The binder covers a mixed surface on an MBL fold metallo-hydrolase from Actinomycetes. In the starting complex, its first strand pairs with a strand at the target's C-terminus, its central strands lie over hydrophobic side chains, and its loops and helix reach more polar ground. All structures here are modeled, and every effect on binding is a prediction drawn from them.

Target sequence: MLVTHLHADHFGGIVFLILDGQFRRRTIDLTVVGPPGTERRLNEAMEASFPGSTEVKRRFVVRVVEHRERTAWATHRFTALPFEVRHAAGAPSYALRVKNAESGSCIAYSGDTEWTDALLDAAQGTDLFLCEGYAHHPVRWHMDLTTLQTHRHRLETRHLLLTRLSPTALEADLSTWDVAHDALTLTV

Starting binder, the initial lead: MSLLIVVSMDRDGRDAVVLFGGNLWLVDGDSADYHKEQLRDLGDLFDYDIDVEVDDNRVTVTVRRR

Predicted complex (target, then binder):
């Protein structure tokens, strides 16, 4: 599992996954690849939800690997490459470039970010770029459609797909954008 | 609201990436049964039916909003 940034609302699913595994006799390990400080923040969230839960003996290992700027983490199936972006989360925030080792198919995911030229490097030569389009006009810490439009021609991706739109973004003219719907399935 | 997107990474269907809860979930055909339980439990928290099936080295991730 790959984590882009350390907002507390993103850990709810991860915390539940770990706690459920402790109660259900899970034996298969979990790997979490996230920003520096991911392990500490997971332990804090677990203790806040269930005091003493970090001291329970597990039948599986939770392995935490920290992102290192533009340094690949790899399995035999995937390569993941993090690119630092512009989002305040109490730790560095990352866009992710994920390549399938066998097919060579490659995707990028912006996470939450303002525009940064690092996104050009993350998306370069990808089959798909999943990019937030959070707002219509510039807001701090998030991508807006006005700014993204001025840089859209610089993105060398086969398919730019907007993933996260707030109510203000939905007020824009979306006719020139490809916007994901919930439960979308696609092949790259 | 959490957006869920399934990306099949291999035209032979062996591997997928699932965007869910703002995180990327790497699903491979060798570990699909392992991921099936986790993604189903996460889907239950957010009112999705998420199913991961492996058939003949193909990973199918099916999603339905409840």
């Amino acid at each position: 599992m790959l984590v882009t940034h350390l907002h507390a609302d993103h850990f709810g699913g991860i915390v539940f996954l770990i706690l459920d595994g402790q109660f259900r006799r899970r034996t298969i390990d979990l790997t979490v690849v996230g920003p520096p400080g991911t392990e500490r923040r997971l332990n804090e969230a677990m203790e806040a939800s269930f005091p003493g839960s970090t001291e329970v003996k597990r039948r599986f290992v939770v392995r935490v690997v920290e992102h290192r700027e533009r340094t690949a983490w790899a399995t035999h199936r995937f390569t993941a490459l993090p690119f630092e972006v512009r989002h305040a989360a109490g730790a560095p925030s990352y866009a992710l470039r994920v390549k399938n080792a066998e097919s060579g198919s490659c995707i990028a995911y912006s996470g939450d970010t303002e525009w940064t030229d690092a996104l050009l490097d993350a998306a370069q030569g990808t089959d798909l770029f999943l990019c937030e389009g959070y707002a219509h006009h510039p807001v701090r810490w998030h991508m807006d459609l006005t700014t993204l439009q001025t840089h859209r021609h610089r993105l060398e991706t086969r398919h730019l797909l907007l993933t996260r739109l707030s109510p203000t973004a939905l007020e824009a003219d979306l006719s020139t954008w490809d916007v994901a719907h919930d439960a979308l399935t696609l092949t790259v | 609201m959490s957006l869920l997107i399934v990306v099949s990474m291999d035209r032979d269907g062996r591997d997928a990436v699932v965007l869910f809860g703002g995180n990327l979930w790497l699903v491979d055909g060798d570990s699909a049964d392992y991921h099936k339980e986790q993604l189903r439990d996460l889907g239950d928290l957010f009112d999705y039916d998420i199913d991961v099936e492996v058939d003949d080295n193909r990973v199918t991730v099916t999603v339905r909003r409840r």

Each candidate alters the binder and is compared with the current lead.

## Candidate 1: S2V/L24I

With S2V/L24I, the predicted interaction is undisturbed. Binder position 2 only grazes target D182 as either residue. In the third strand, isoleucine keeps leucine's backbone pairing with target L2 and its packing against L2, L96 and Y109, suggesting that either shape suits this hydrophobic patch. The current lead stands.

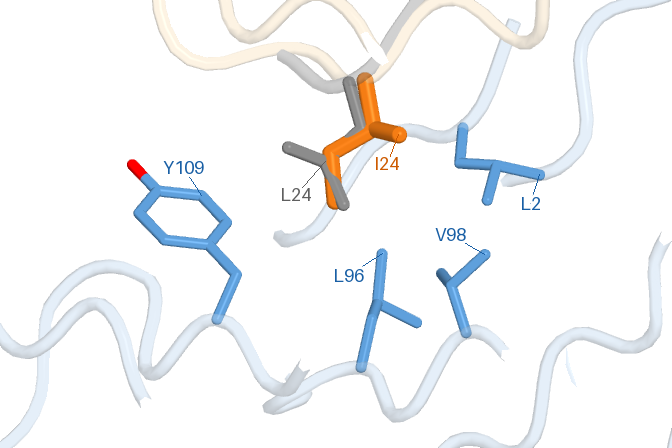
L24I beside target L2, L96, V98 and Y109, with the old side chain gray, the new one orange and target residues blue. Each close-up shows one of several predicted models, with close polar atoms joined by dashes; the discussion ignores those that don't recur across predictions.

## Candidate 2: D10Q/V27N

The computed outcome of D10Q/V27N is a loss of binding. In a binder loop, Q10 replaces a like-charge approach to target E102 with a hydrogen bond, while giving up contact with S103. Position 27 remains marginal to target F78. These contacts do not explain the loss, though asparagine may suit the binder's strand less well than valine. Neither change is kept.

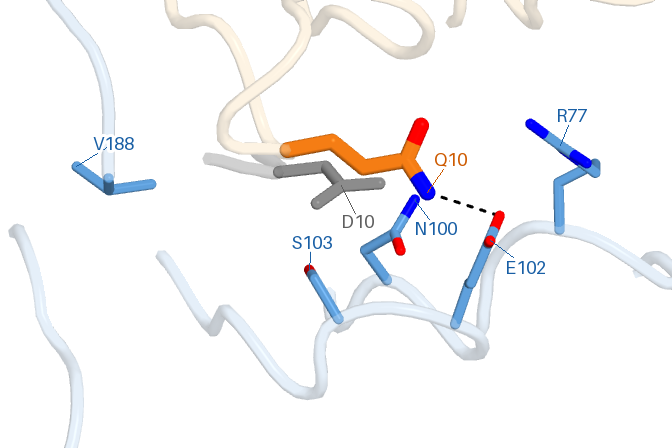
D10Q near target R77, N100, E102, S103 and V188.

## Candidate 3: I5T/V6H/S8T/L26I

I5T/V6H/S8T/L26I is expected to weaken binding. In the first strand, T5 trades target T163 and A180 for L184, H6 adds a hydrogen bond to T185, and T8 loses T187. I26 retains the leucine's contacts. Binder L4 also loses backbone bonds to target D182 and L184, so loosened strand pairing is a plausible cause, although no single change can be blamed. The set is discarded.

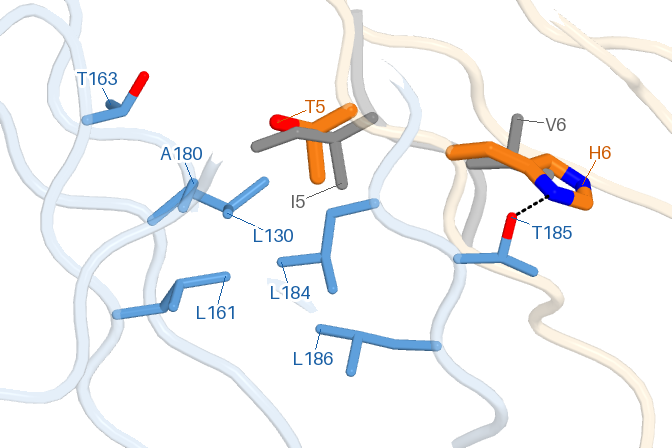
V6H and I5T near target T163, A180, L184 and T185.

## Candidate 4: S2P/W25H

Owing to S2P/W25H, the modeled interaction is reinforced. P2 rests against target D182, which serine hardly reached. In the third strand, H25 keeps target M1 but lacks tryptophan's contact with L17. Binder G22 and N23 gain hydrogen bonds to target H10, perhaps because the smaller ring lets their turn settle. The pair shares the credit and enters the current lead.

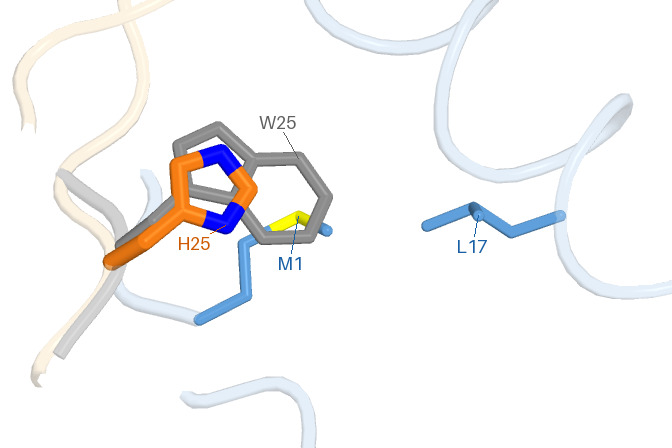
W25H beside target M1 and L17.

## Candidate 5: R40L/V63L

The predicted result of R40L/V63L is a loss of binding. On the binder helix, L40 removes a like-charge approach to target R24 but finds no stable partner. In the last strand, L63 meets target A183 as valine did. The contacts offer no clear explanation, and both changes are dropped.

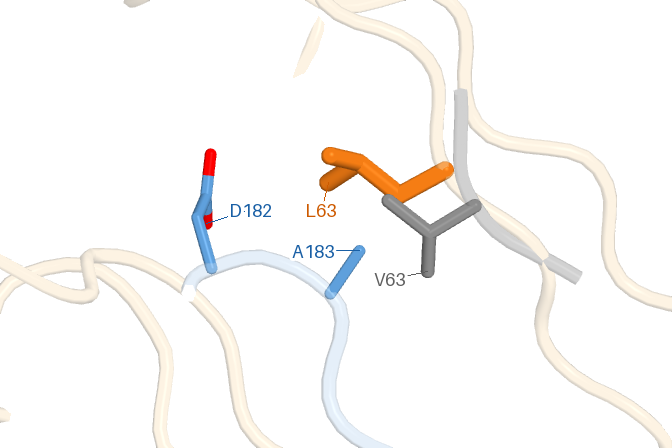
V63L beside target D182 and A183.

## Candidate 6: A16M/L19F

A16M/L19F is expected to leave binding unchanged. In the second strand, position 16 still only brushes target F78, while F19 extends leucine's contact with Y109 to I107 and L130. Binder V17 loses target F78 and G22 loses its bond to Y109, which may offset the added hydrophobic packing. The current lead is retained.

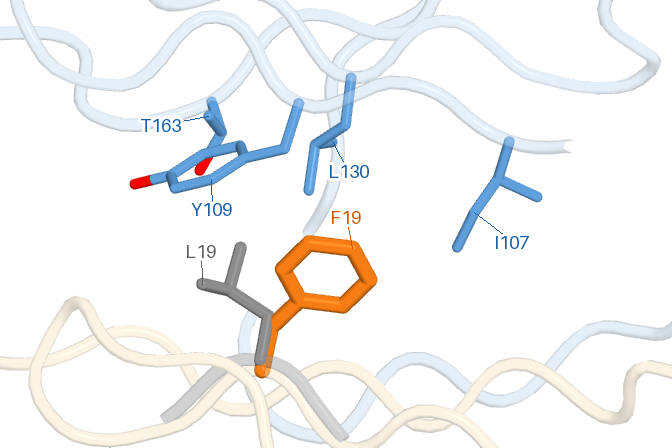
L19F among target I107, Y109, L130 and T163.

## Candidate 7: L42E

Due to L42E, the predicted interaction is undermined. Leucine on the binder helix lies against target G13 and L17, whereas glutamate keeps only L17. A carboxylate is costly to bury without a polar partner, which probably accounts for the decline. Leucine stays.

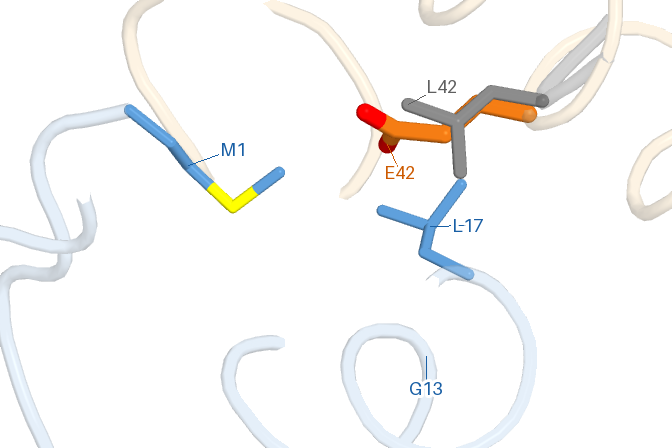
L42E near target M1, G13 and L17.

## Candidate 8: D28T

The modeled outcome of D28T is no real change in binding. This loop residue keeps target R77 and adds F78, while binder D30 loses its salt bridge to R77. The effects may cancel, and the change is not adopted.

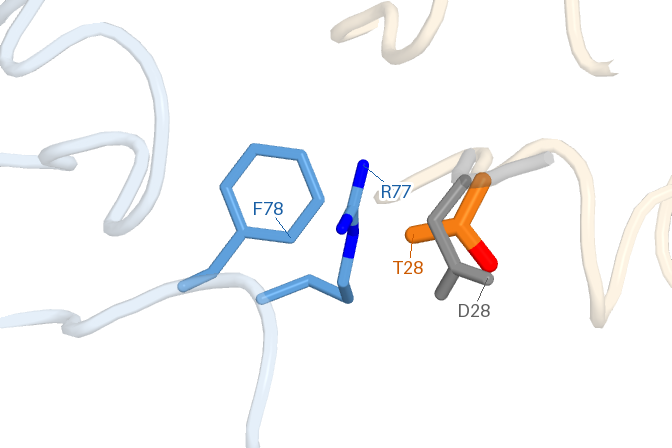
D28T beside target R77 and F78.

## Candidate 9: P2H

P2H is predicted to leave binding much as it is. Histidine abandons target D182, hydrogen-bonds to D9 and H10, and touches R164. New bonds at a chain end may be worth little because they compete with water. Proline remains.

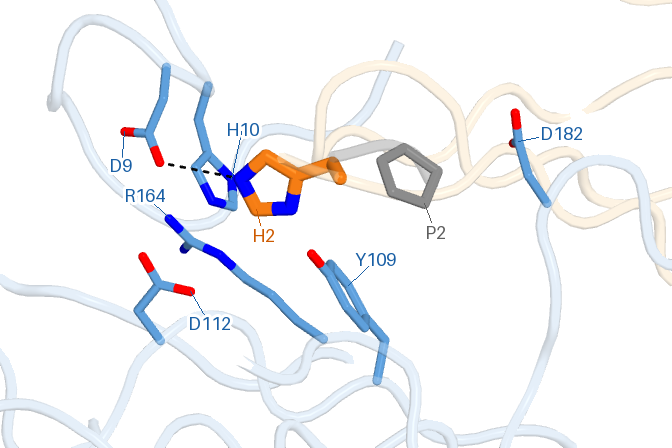
P2H near target D9, H10, R164 and D182.

## Candidate 10: L19Y/N57A

With L19Y/N57A, the computed interaction is weakened. Y19 keeps target Y109 and adds L130, while A57, in a loop, loses a faint contact with R77. Binder V17 loses target F78, but it also does so with F19, without a net penalty. Tyrosine's hydroxyl may suit this hydrophobic site poorly, although N57A could equally be responsible. Neither is kept.

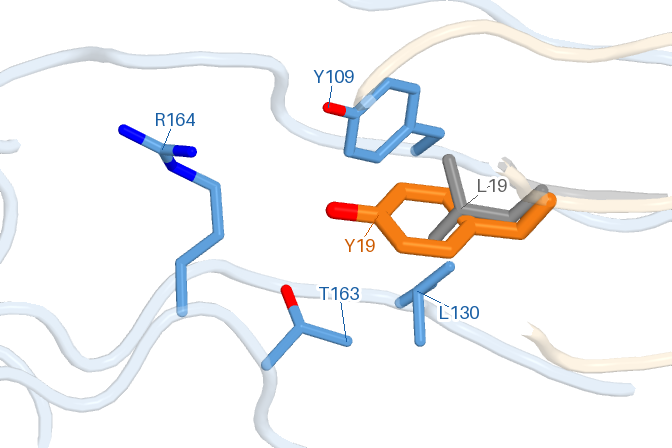
L19Y near target Y109, L130, T163 and R164.

## Candidate 11: D30L

The expected outcome of D30L is a loss of binding. Aspartate on the binder helix hydrogen-bonds to target H76 and forms a salt bridge with R77. Leucine can do neither and scarcely reaches them, which suggests that this site needs a polar partner. Aspartate is retained.

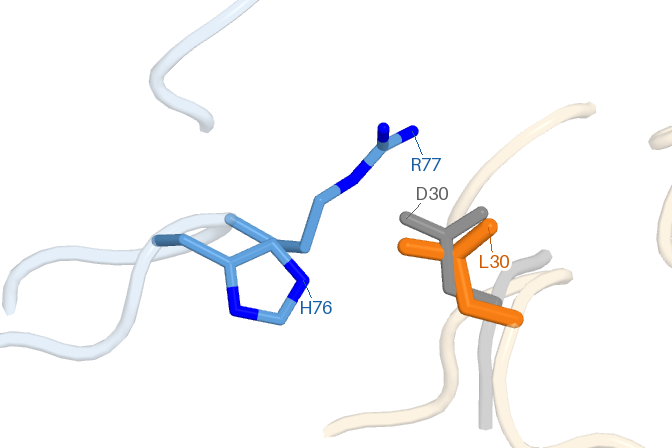
D30L beside target H76 and R77.

## Candidate 12: L4A

L4A is predicted to strengthen binding. Both residues engage the target through their backbone, but alanine restores a bond to target L184 alongside those to D182 and A183. The smaller side chain may let the strands pair more closely. The gain comes despite lost salt bridges from binder D30 to target R77 and from binder R65 to target D182. L4A joins the current lead.

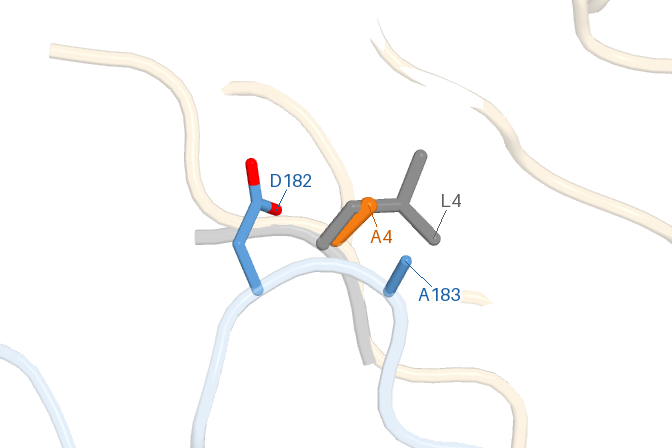
L4A beside target D182 and A183.

## Candidate 13: M9K/E37D

Due to M9K/E37D, the modeled interaction is undermined. Methionine, just past the first strand, packs against target N100, S105 and I107, with backbone bonds to S103 and S105. Lysine retains only N100, perhaps because its charge resists burial. On the helix, the shorter D37 loses target I28. Either loss could matter, and both changes are rejected.

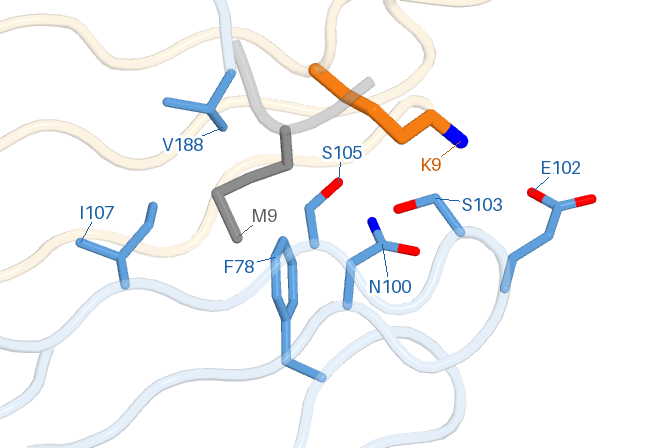
M9K near target N100, S103, S105 and I107.

## Candidate 14: V7I/Y34E/Q38N/D41A

The predicted outcome of V7I/Y34E/Q38N/D41A is a gain in binding. I7 meets the same hydrophobic target residues as valine, L128, L186 and V188, possibly filling the space better. On the helix, E34 preserves tyrosine's contacts with target I28 through T31, and N38 keeps L17 while adding a hydrogen bond to R26. A41 removes a charge near target L17. Their contributions cannot be separated, and all enter the current lead.

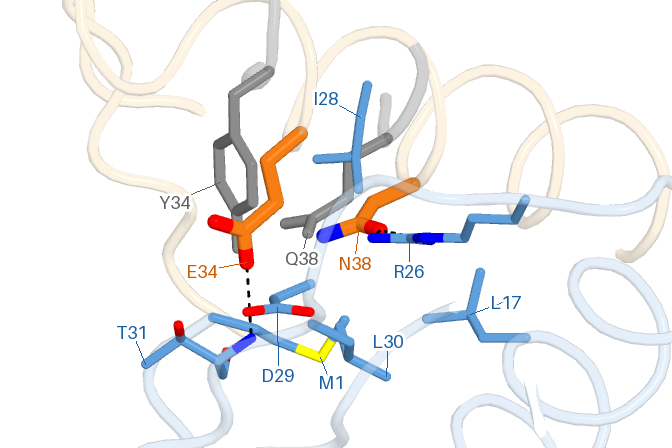
Y34E and Q38N near target L17, R26, I28, D29, L30 and T31.

## Candidate 15: R14M

R14M is expected to leave binding unchanged. In this binder loop, arginine forms a salt bridge with target E102 but also lies against the like-charged R77. Methionine removes attraction and repulsion together, which may explain the balance. The current lead stands.

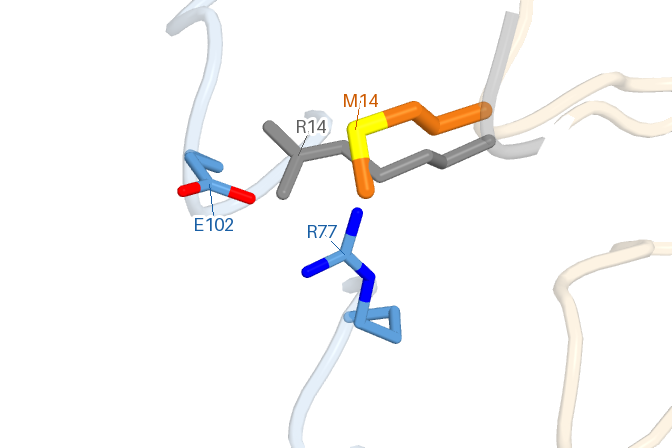
R14M near target R77 and E102.

## Candidate 16: L3A

With L3A, the computed interaction is undisturbed. Just before the first strand, alanine gives up leucine's packing against target T163 and D182 but gains a backbone bond to D182, apparently an even trade. Leucine is kept.

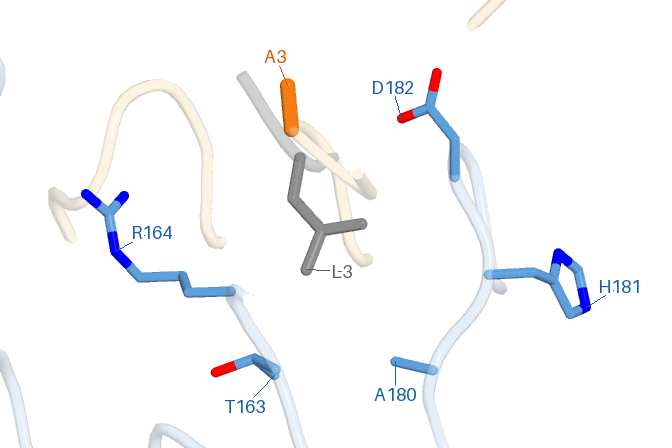
L3A near target T163, R164, A180, H181 and D182.

## The resulting design

The best design is candidate 14, which carries S2P/L4A/V7I/W25H/Y34E/Q38N/D41A. It is predicted to bind far better than the start, with a confidently modeled interface.

Final binder: MPLAIVISMDRDGRDAVVLFGGNLHLVDGDSADEHKENLRALGDLFDYDIDVEVDDNRVTVTVRRR

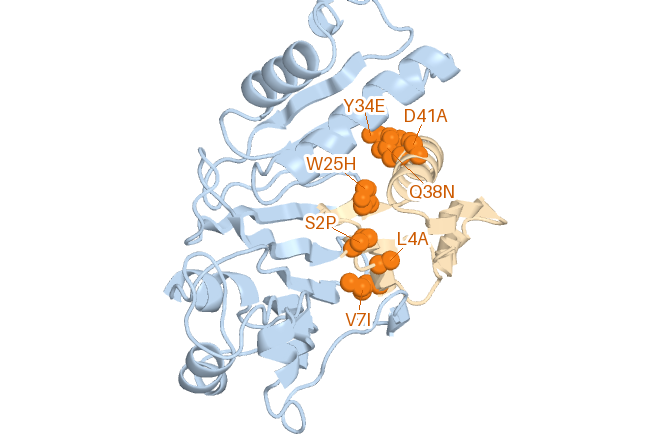
The final complex, with the target pale blue, the binder pale orange and side chains that differ from the start as orange spheres.

The predictions favor a binder whose residues 4 to 8 pair backbone to backbone with target D182 through V188, with a small side chain at position 4. Hydrophobic side chains carry much of the remaining interface: binder I7 against target L128, L186 and V188; M9 against I107; V17, L19, L24 and L26 across F78, L96 and Y109; and L42 against G13 and L17. Polar residues suit the margins, particularly binder D30 at target H76 and possibly N38 at target R26. Binder positions 2, 3, 14 and 28 appear tolerant of the substitutions tried.

The models argue against a charge at binder position 42, a hydrophobic replacement for D30 and, less certainly, lysine at 9 or tyrosine at 19. They also disfavor sets of changes that loosen the strand pairing, even when these add a side-chain hydrogen bond.